The target is the IolC protein from the Terrabacteria group, and the sequence used here may be just one domain of it. The site is a helical surface where exposed hydrophobic side chains lie among acidic ones.

Target sequence: MTAVALPDIADLDRAVDDLTDALIATTDAAETSTDGSWYIESTVEELRAALAEVASRGRAVGVPASLLAGTSRAWQAGQVELIQISGQITDNLISWLAIHPEKAA

The starting design is an 85-residue minibinder: SFSRREMREVIIGVKEKAREGGLSAEELEELLVETAEESGYEELAEFFRNLLKSDPRAKEVFEEIADNIDRLSAFDIFQLIKRFA

Co-folded model of the target and the binder:
């Protein structure tokens, strides 16, 4: 039997990759600057958007709500809290995706 | 070569295995290598296998990770290790 990732799972997988990239960019920006430069704020806005996309797609494919904890607060979160939420969410979803049977290709 | 996703997966697996704490830097390296090999990520296993001997600062980083394995998220650990890749 040929295993093929379902379209909705593949979309979530891609959203998690995008969130990971945004998280890395935001964390790197925080390490190289301590002020509220336009660059830092841009990375935070992109991180917030990526997190919202993961939350939406996770709900659509039935990711347990406990693994998406904190995503509803993202719109209010400052940089530090947003990084913490995103780190936990990517850890949760990378683990969840690894045990899904349709991850071939 | 190996991807960032592969490294995150291995680090998550190592955190599951190392919940007790009390690891040395060398024990953490061994667990990372073993976990990468179990997952089939042979190039990543080679990266971990050589890390402590190829970079003198890696031991201090690995000691910090091992001492704080329960407190640090897998993403935190990834950020500490990726500087050597």
């Amino acid at each position: 039997m040929t295993a093929v990732a379902l379209p909705d799972i593949a979309d979530l997988d891609r959203a998690v990759d995008d969130l990971t990239d945004a998280l890395i960019a935001t964390t790197d920006a925080a390490e190289t600057s301590t002020d509220g430069s336009w660059y830092i704020e841009s990375t935070v806005e992109e991180l917030r958007a990526a997190l919202a996309e993961v939350a939406s797609r996770g709900r659509a494919v039935g990711v347990p709500a406990s693994l998406l904890a904190g995503t509803s607060r993202a719109w209010q979160a400052g940089q530090v809290e947003l990084i913490q939420i995103s780190g936990q969410i990517t850890d949760n979803l990378i683990s969840w995706l690894a045990i899904h049977p349709e991850k071939a290709a | 070569s190996f991807s960032r996703r592969e490294m995150r997966e291995v680090i998550i697996g190592v955190k599951e295995k190392a919940r007790e704490g009390g690891l040395s830097a060398e024990e953490l390296e061994e667990l990372l290598v073993e976990t990468a090999e179990e997952s089939g990520y042979e190039e990543l296993a080679e990266f971990f296998r050589n890390l402590l001997k190829s970079d003198p600062r890696a031991k201090e980083v690995f000691e910090e990770i091992a001492d704080n394995i329960d407190r640090l998220s897998a993403f935190d650990i990834f950020q500490l290790i990726k500087r050597f890749a």

Nothing here is measured: the structures are predicted, and every effect on binding comes from a model's assessment of the interface.

The binder starts out using helices 1 and 5. On helix 1, R4 lies against target I24, R5 forms salt bridges with target D13 and D17, R8 pairs with target D91, and I12 rests on target D91 and I94. On helix 5, the backbones of A74 and F75 hydrogen bond to target D91, the F75 ring covers target L23 and I24, F78 also meets I24, and K82 pairs with target D28. Each round mutates the reference, meaning the best binder so far, which at first is the starting design.

Round 1 is F78L, and predicted binding is much weaker. The phenylalanine on helix 5 sits against target I24, whereas with leucine the model cannot place the binder reliably. Leucine is still hydrophobic, so the reach or flat face of the ring probably matters in this design.

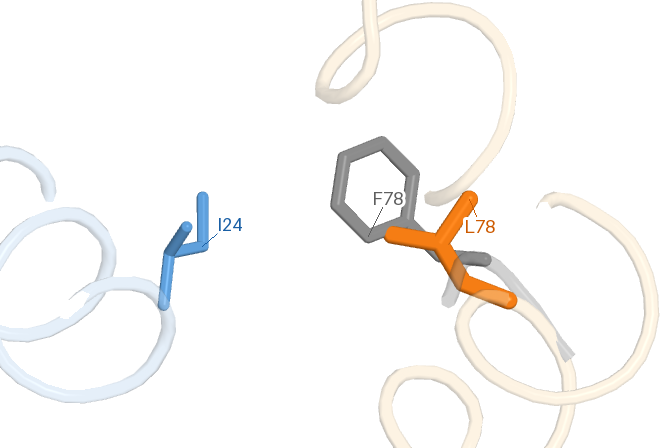
F78L beside target I24, with the old side chain in gray, the new one in orange and the target in blue. Here and below, any dashes link polar atoms that lie close in one sampled model; the text goes by what most predictions agree on, which may be fewer bonds.

Round 2 combines S73Y/F75L, which is expected to hurt badly. Binder S73 is a loop residue that only grazes target D91, while F75 covers target L23 and I24. The double mutant has no dependable docked structure. Less hydrophobic coverage or a crowded loop could be responsible, but the two effects cannot be separated here.

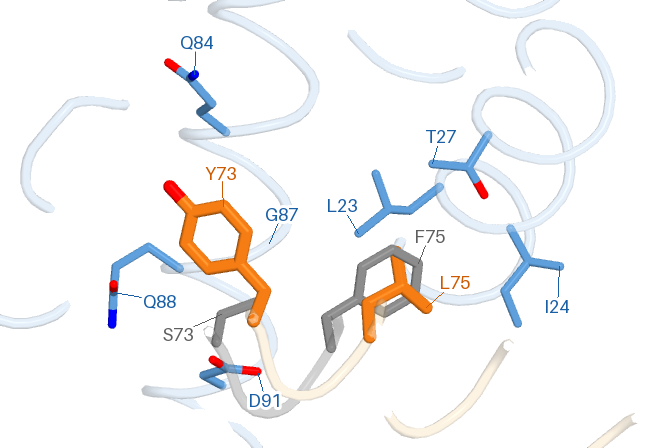
S73Y/F75L with target L23, I24, T27, Q84, G87, Q88 and D91.

In round 3, R5Y is expected to reduce affinity sharply. Besides its salt bridges to target D13 and D17, this helix 1 arginine hydrogen bonds to the D13 backbone and leans on target I94. Tyrosine offers bulk and a hydroxyl but no positive charge, which may be why no convincing complex emerges.

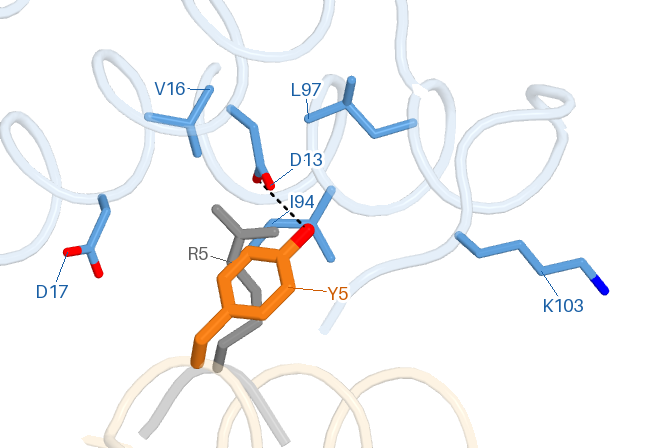
R5Y near target D13, D17 and I94.

Round 4 tries R8A/A74G, and predicted binding is weaker. Binder R8 hydrogen bonds to target T90, pairs with D91 and touches I94, while binder A74 holds target D91 through its backbone. Alanine removes most of the arginine side chain, and glycine could loosen the start of helix 5. The mutant's placement is uncertain, and neither mutation can be blamed alone.

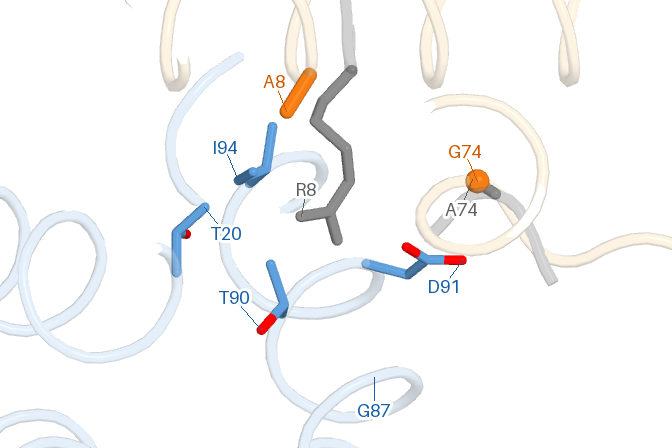
R8A/A74G with target T90, D91 and I94.

Round 5 makes R8Q, and predicted binding is stronger, so this becomes the reference. Glutamine keeps the contact with target I94 but gives up the T90 hydrogen bond and the D91 salt bridge. Elsewhere, binder R4 gains contact with target T20, and binder F78 comes away from target I24. These contacts do not readily explain the gain. A shorter, neutral side chain may let the helices settle better, and a salt bridge in a model is no guarantee that a residue is the best choice.

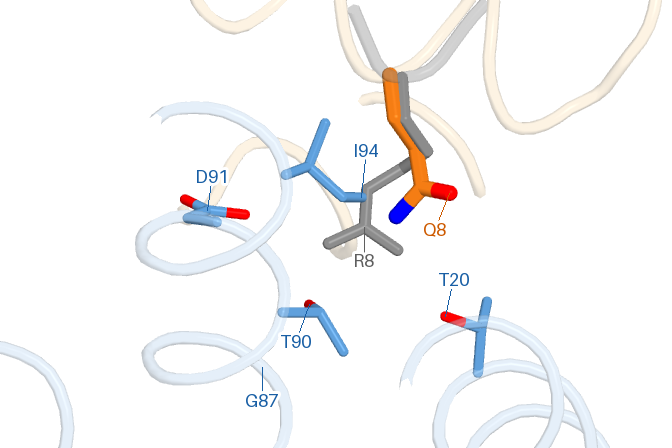
R8Q among target T20, G87, T90, D91 and I94.

With R5I in round 6, predicted binding is far weaker. The reference arginine still bridges to target D13 and D17 and touches I94, and the isoleucine variant yields no trustworthy binding mode. An aromatic and an aliphatic replacement have now both fared poorly, suggesting that hydrophobic contact cannot stand in for charge here.

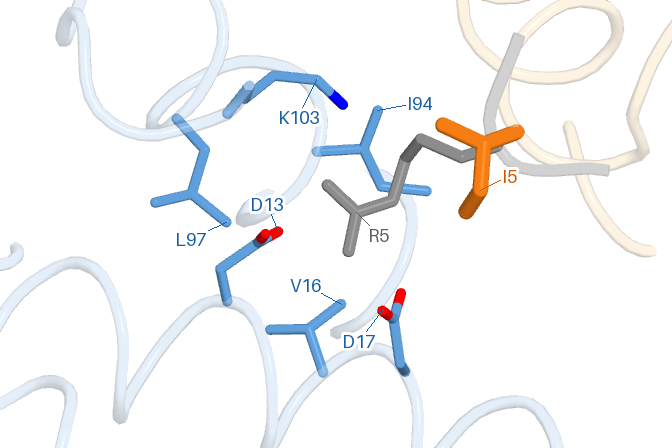
R5I with target D13, V16, D17 and I94.

Round 7, Q8V, is expected to hurt considerably. Binder Q8 lies against target I94, which might seem a natural partner for valine, yet the model no longer settles on a complex. Valine is shorter, branches close to the backbone and is less comfortable in a helix, any of which could contribute.

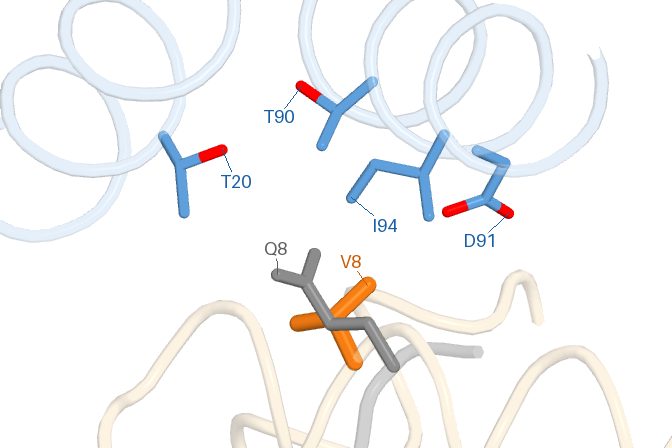
Q8V near target T20, T90, D91 and I94.

Round 8 introduces F75W, which is expected to enhance affinity. In the reference, F75 touches target T20, L23 and I24 and hydrogen bonds through its backbone to target D91. Tryptophan retains all of this and extends to target G87 and T90. The larger ring appears to fill the space between the target helices more completely. The reference now carries R8Q/F75W.

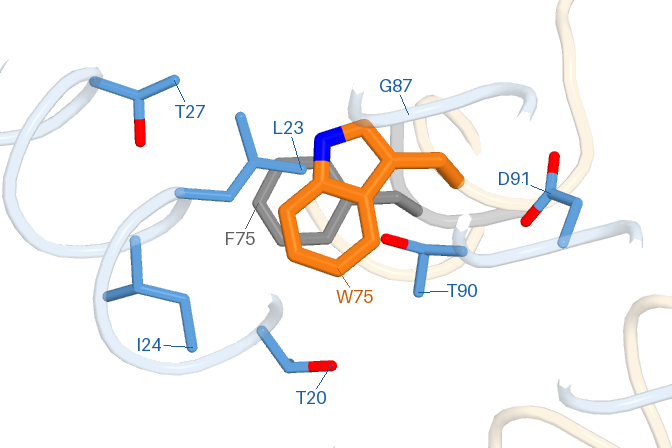
F75W with target T20, L23, I24, G87, T90 and D91.

In round 9, A74L makes predicted binding much weaker. Alanine's backbone hydrogen bond to target D91 gives way to simple contact between leucine and that aspartate, and binder I12 loses its own contact with D91. The likely reading is that the start of helix 5 sits too close to the target to take a larger side chain.

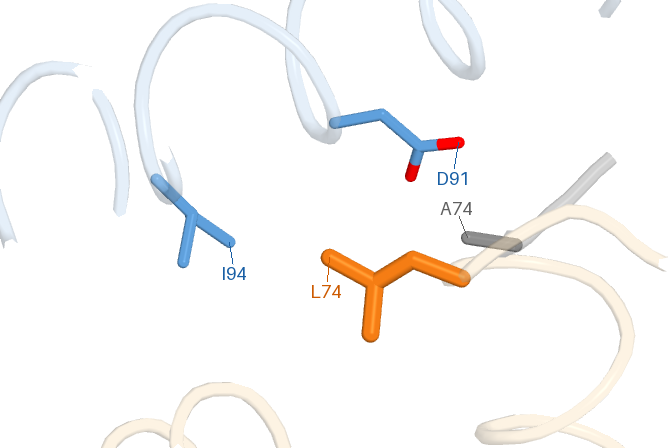
A74L beside target D91 and I94.

Round 10 is W75Q, expected to reduce affinity greatly. Tryptophan spans target T20, L23, I24, G87 and T90, while glutamine reaches only L23, and the backbone hydrogen bond to target D91 disappears too. A flexible polar side chain seems a poor substitute for a broad ring on this patch.

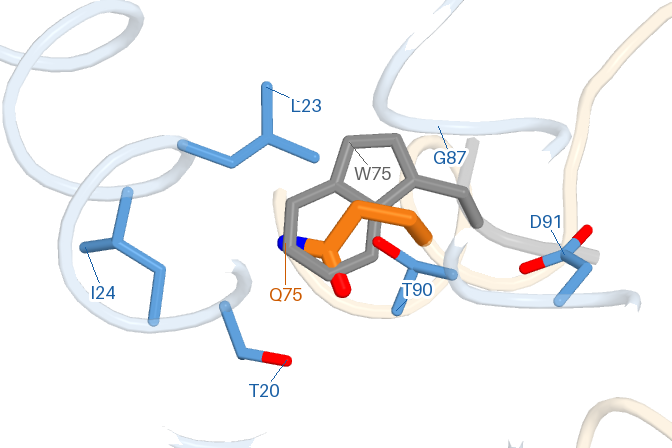
W75Q among target T20, L23, I24, G87, T90 and D91.

Predicted binding is far weaker with R4E, the round 11 mutation. In the current reference, binder R4 rests on target T20 and forms a salt bridge with target D21. Glutamate would bring negative charge near target D17 and D21, so repulsion is a plausible reason that the binder can no longer be docked with confidence.

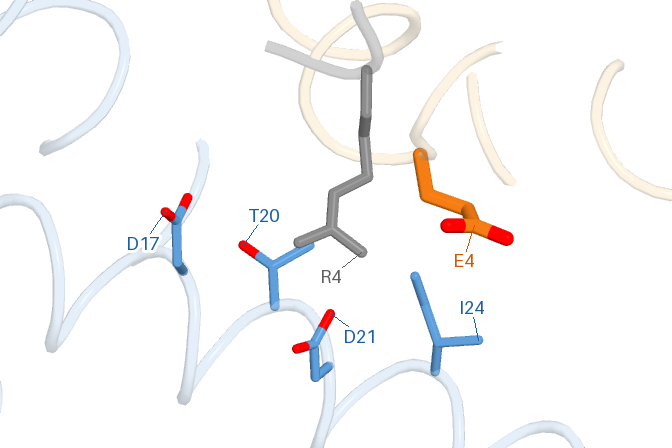
R4E near target D17, T20, D21 and I24.

Round 12 tests Q8A, and it is expected to hurt a great deal. Trimming glutamine to a methyl group presumably takes away its contact with target I94, though the resulting complex is too uncertain to inspect. Alanine suits helices well, so poor helix formation cannot be the common explanation for the losses at this position. Insufficient reach fits both alanine and valine.

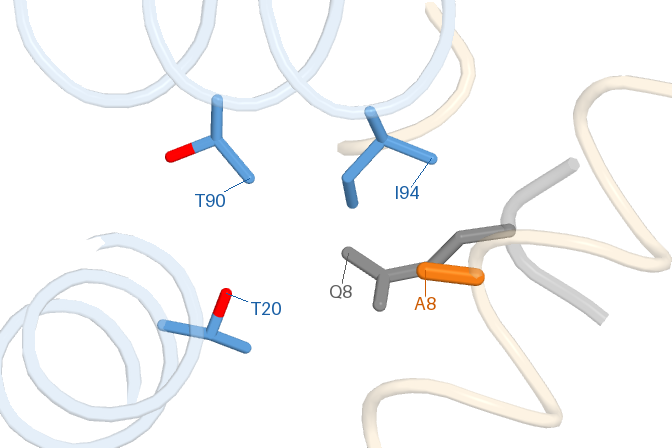
Q8A with target T20, T90 and I94.

In round 13, Q8E is expected to reduce affinity severely. Glutamate is nearly the same shape as glutamine and should be long enough to meet target I94, but no reliable arrangement is found. That points to charge, since an acid here would sit near target D91. Binder position 8 seems to need both length and the absence of negative charge.

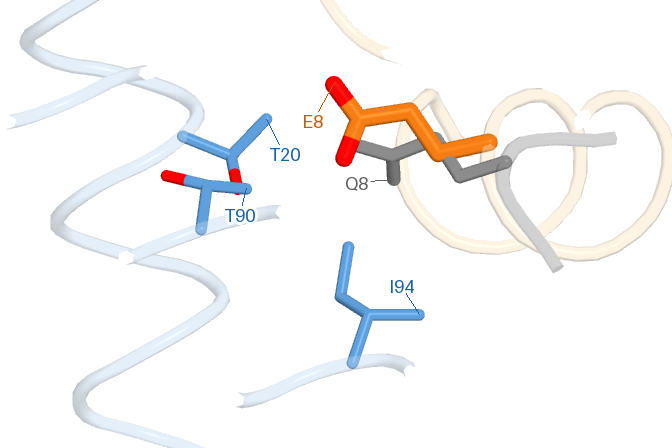
Q8E alongside target T20, T90 and I94.

Round 14, E16D, leaves predicted binding about the same. This helix 1 glutamate only brushes target S95, and the shorter aspartate has no consistent partner. A conservative change at the edge of the interface has little to disturb, and the reference keeps E16.

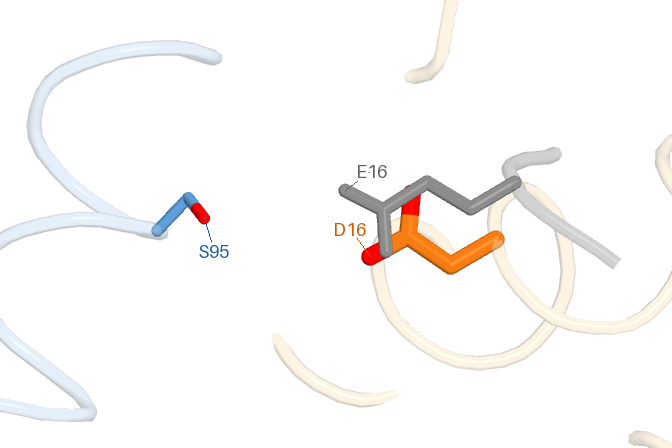
E16D near target S95.

Round 15 makes K82R, which is expected to help. Although this helix 5 lysine pairs with target D28 in the starting design, it has no persistent contact in the current reference. Arginine forms the D28 salt bridge and also lies against target I24. Its longer reach and broad guanidinium group probably let it do both at once. The reference becomes R8Q/F75W/K82R.

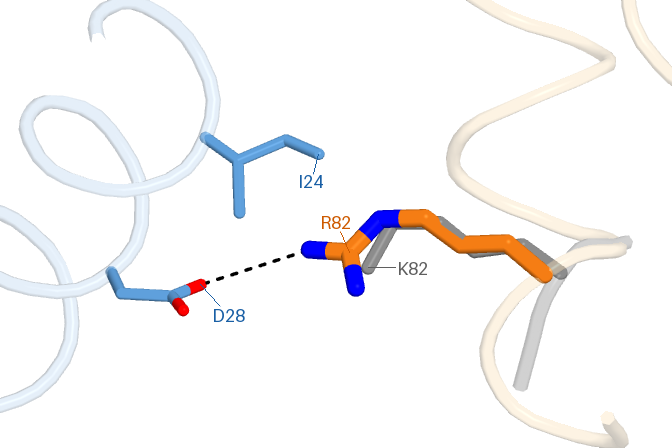
K82R with target I24 and D28.

With E9Y in round 16, predicted binding is essentially unchanged. The helix 1 glutamate hardly reaches target I94, whereas tyrosine settles against target I94 and A98. Added contact at the rim does not necessarily improve an interface, and the mutation is not carried forward.

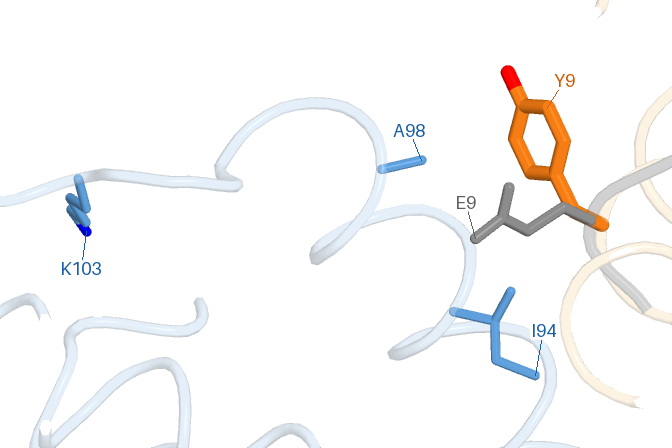
E9Y beside target I94, A98 and K103.

Round 17 tries A74M, and predicted binding is much weaker. Locally things look fine, as methionine keeps the backbone hydrogen bond to target D91 and adds contact with T90 and D91. However, binder W75 loses touch with target T20 and T90, and binder R4 loses its hydrogen bond to the target D17 backbone while gaining contact with target I24. As with leucine, extra bulk at position 74 seems to disturb the seating of other residues.

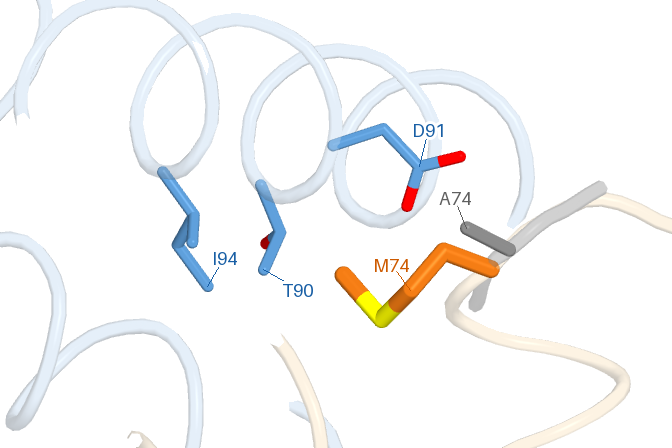
A74M with target T90, D91 and I94.

Round 18 combines L80R/R83K on helix 5, and predicted binding is stronger, so both join the reference. Binder position 80 has no lasting target contact before or after, and position 83 forms a salt bridge with target E31 as either arginine or lysine. Binder Q79 gains a hydrogen bond to target D28, while W75 loses contact with target T20 and T90. Extra positive charge facing an acidic target, or a small shift of the helix, could explain the gain, but neither mutation is tested alone. W75 gives up the same contacts with A74M, so that loss by itself cannot explain round 17.

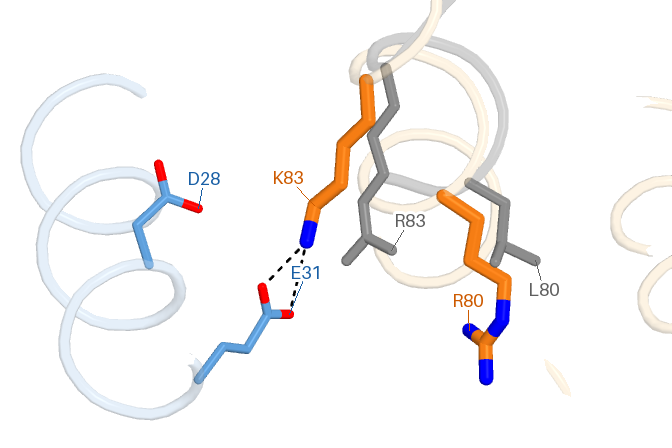
L80R/R83K near target D28 and E31.

The best design overall is R8Q/F75W/L80R/K82R/R83K, with a confidently modelled interface and predicted binding far stronger than at the start.

Final sequence: SFSRREMQEVIIGVKEKAREGGLSAEELEELLVETAEESGYEELAEFFRNLLKSDPRAKEVFEEIADNIDRLSAWDIFQRIRKFA

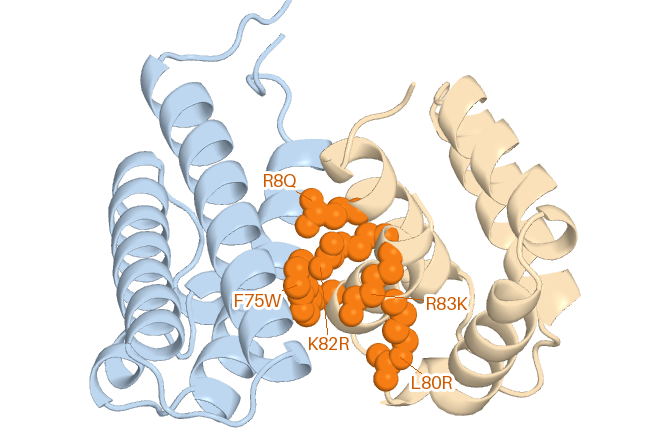
The whole final complex, with the target in pale blue, the binder in pale orange and the side chains that differ from the start as orange spheres.

For this target, the predictions favor a binder that covers the hydrophobic patches and surrounds them with positive charge. A large aromatic at binder position 75, with tryptophan the best tried, covers target L23, I24 and G87. Beside it, alanine is preferred at 74, where the binder backbone hydrogen bonds to target D91. Binder I12 and Q8 cover target I94, and the long, neutral glutamine does better than any other residue tried at position 8.

Around that center, the predictions favor arginines at binder positions 4 and 5, facing target D21 and the D13 and D17 pair respectively. On helix 5, Q79 hydrogen bonds to target T27 and D28, arginine at 82 meets target I24 and D28, and a basic residue at 83 pairs with target E31. The binder changes they argue against are acids at 4 or 8, short side chains at 8, hydrophobic replacements for R5, added bulk at 74, and loss of the aromatic ring at 75 or, at least in the starting design, at 78.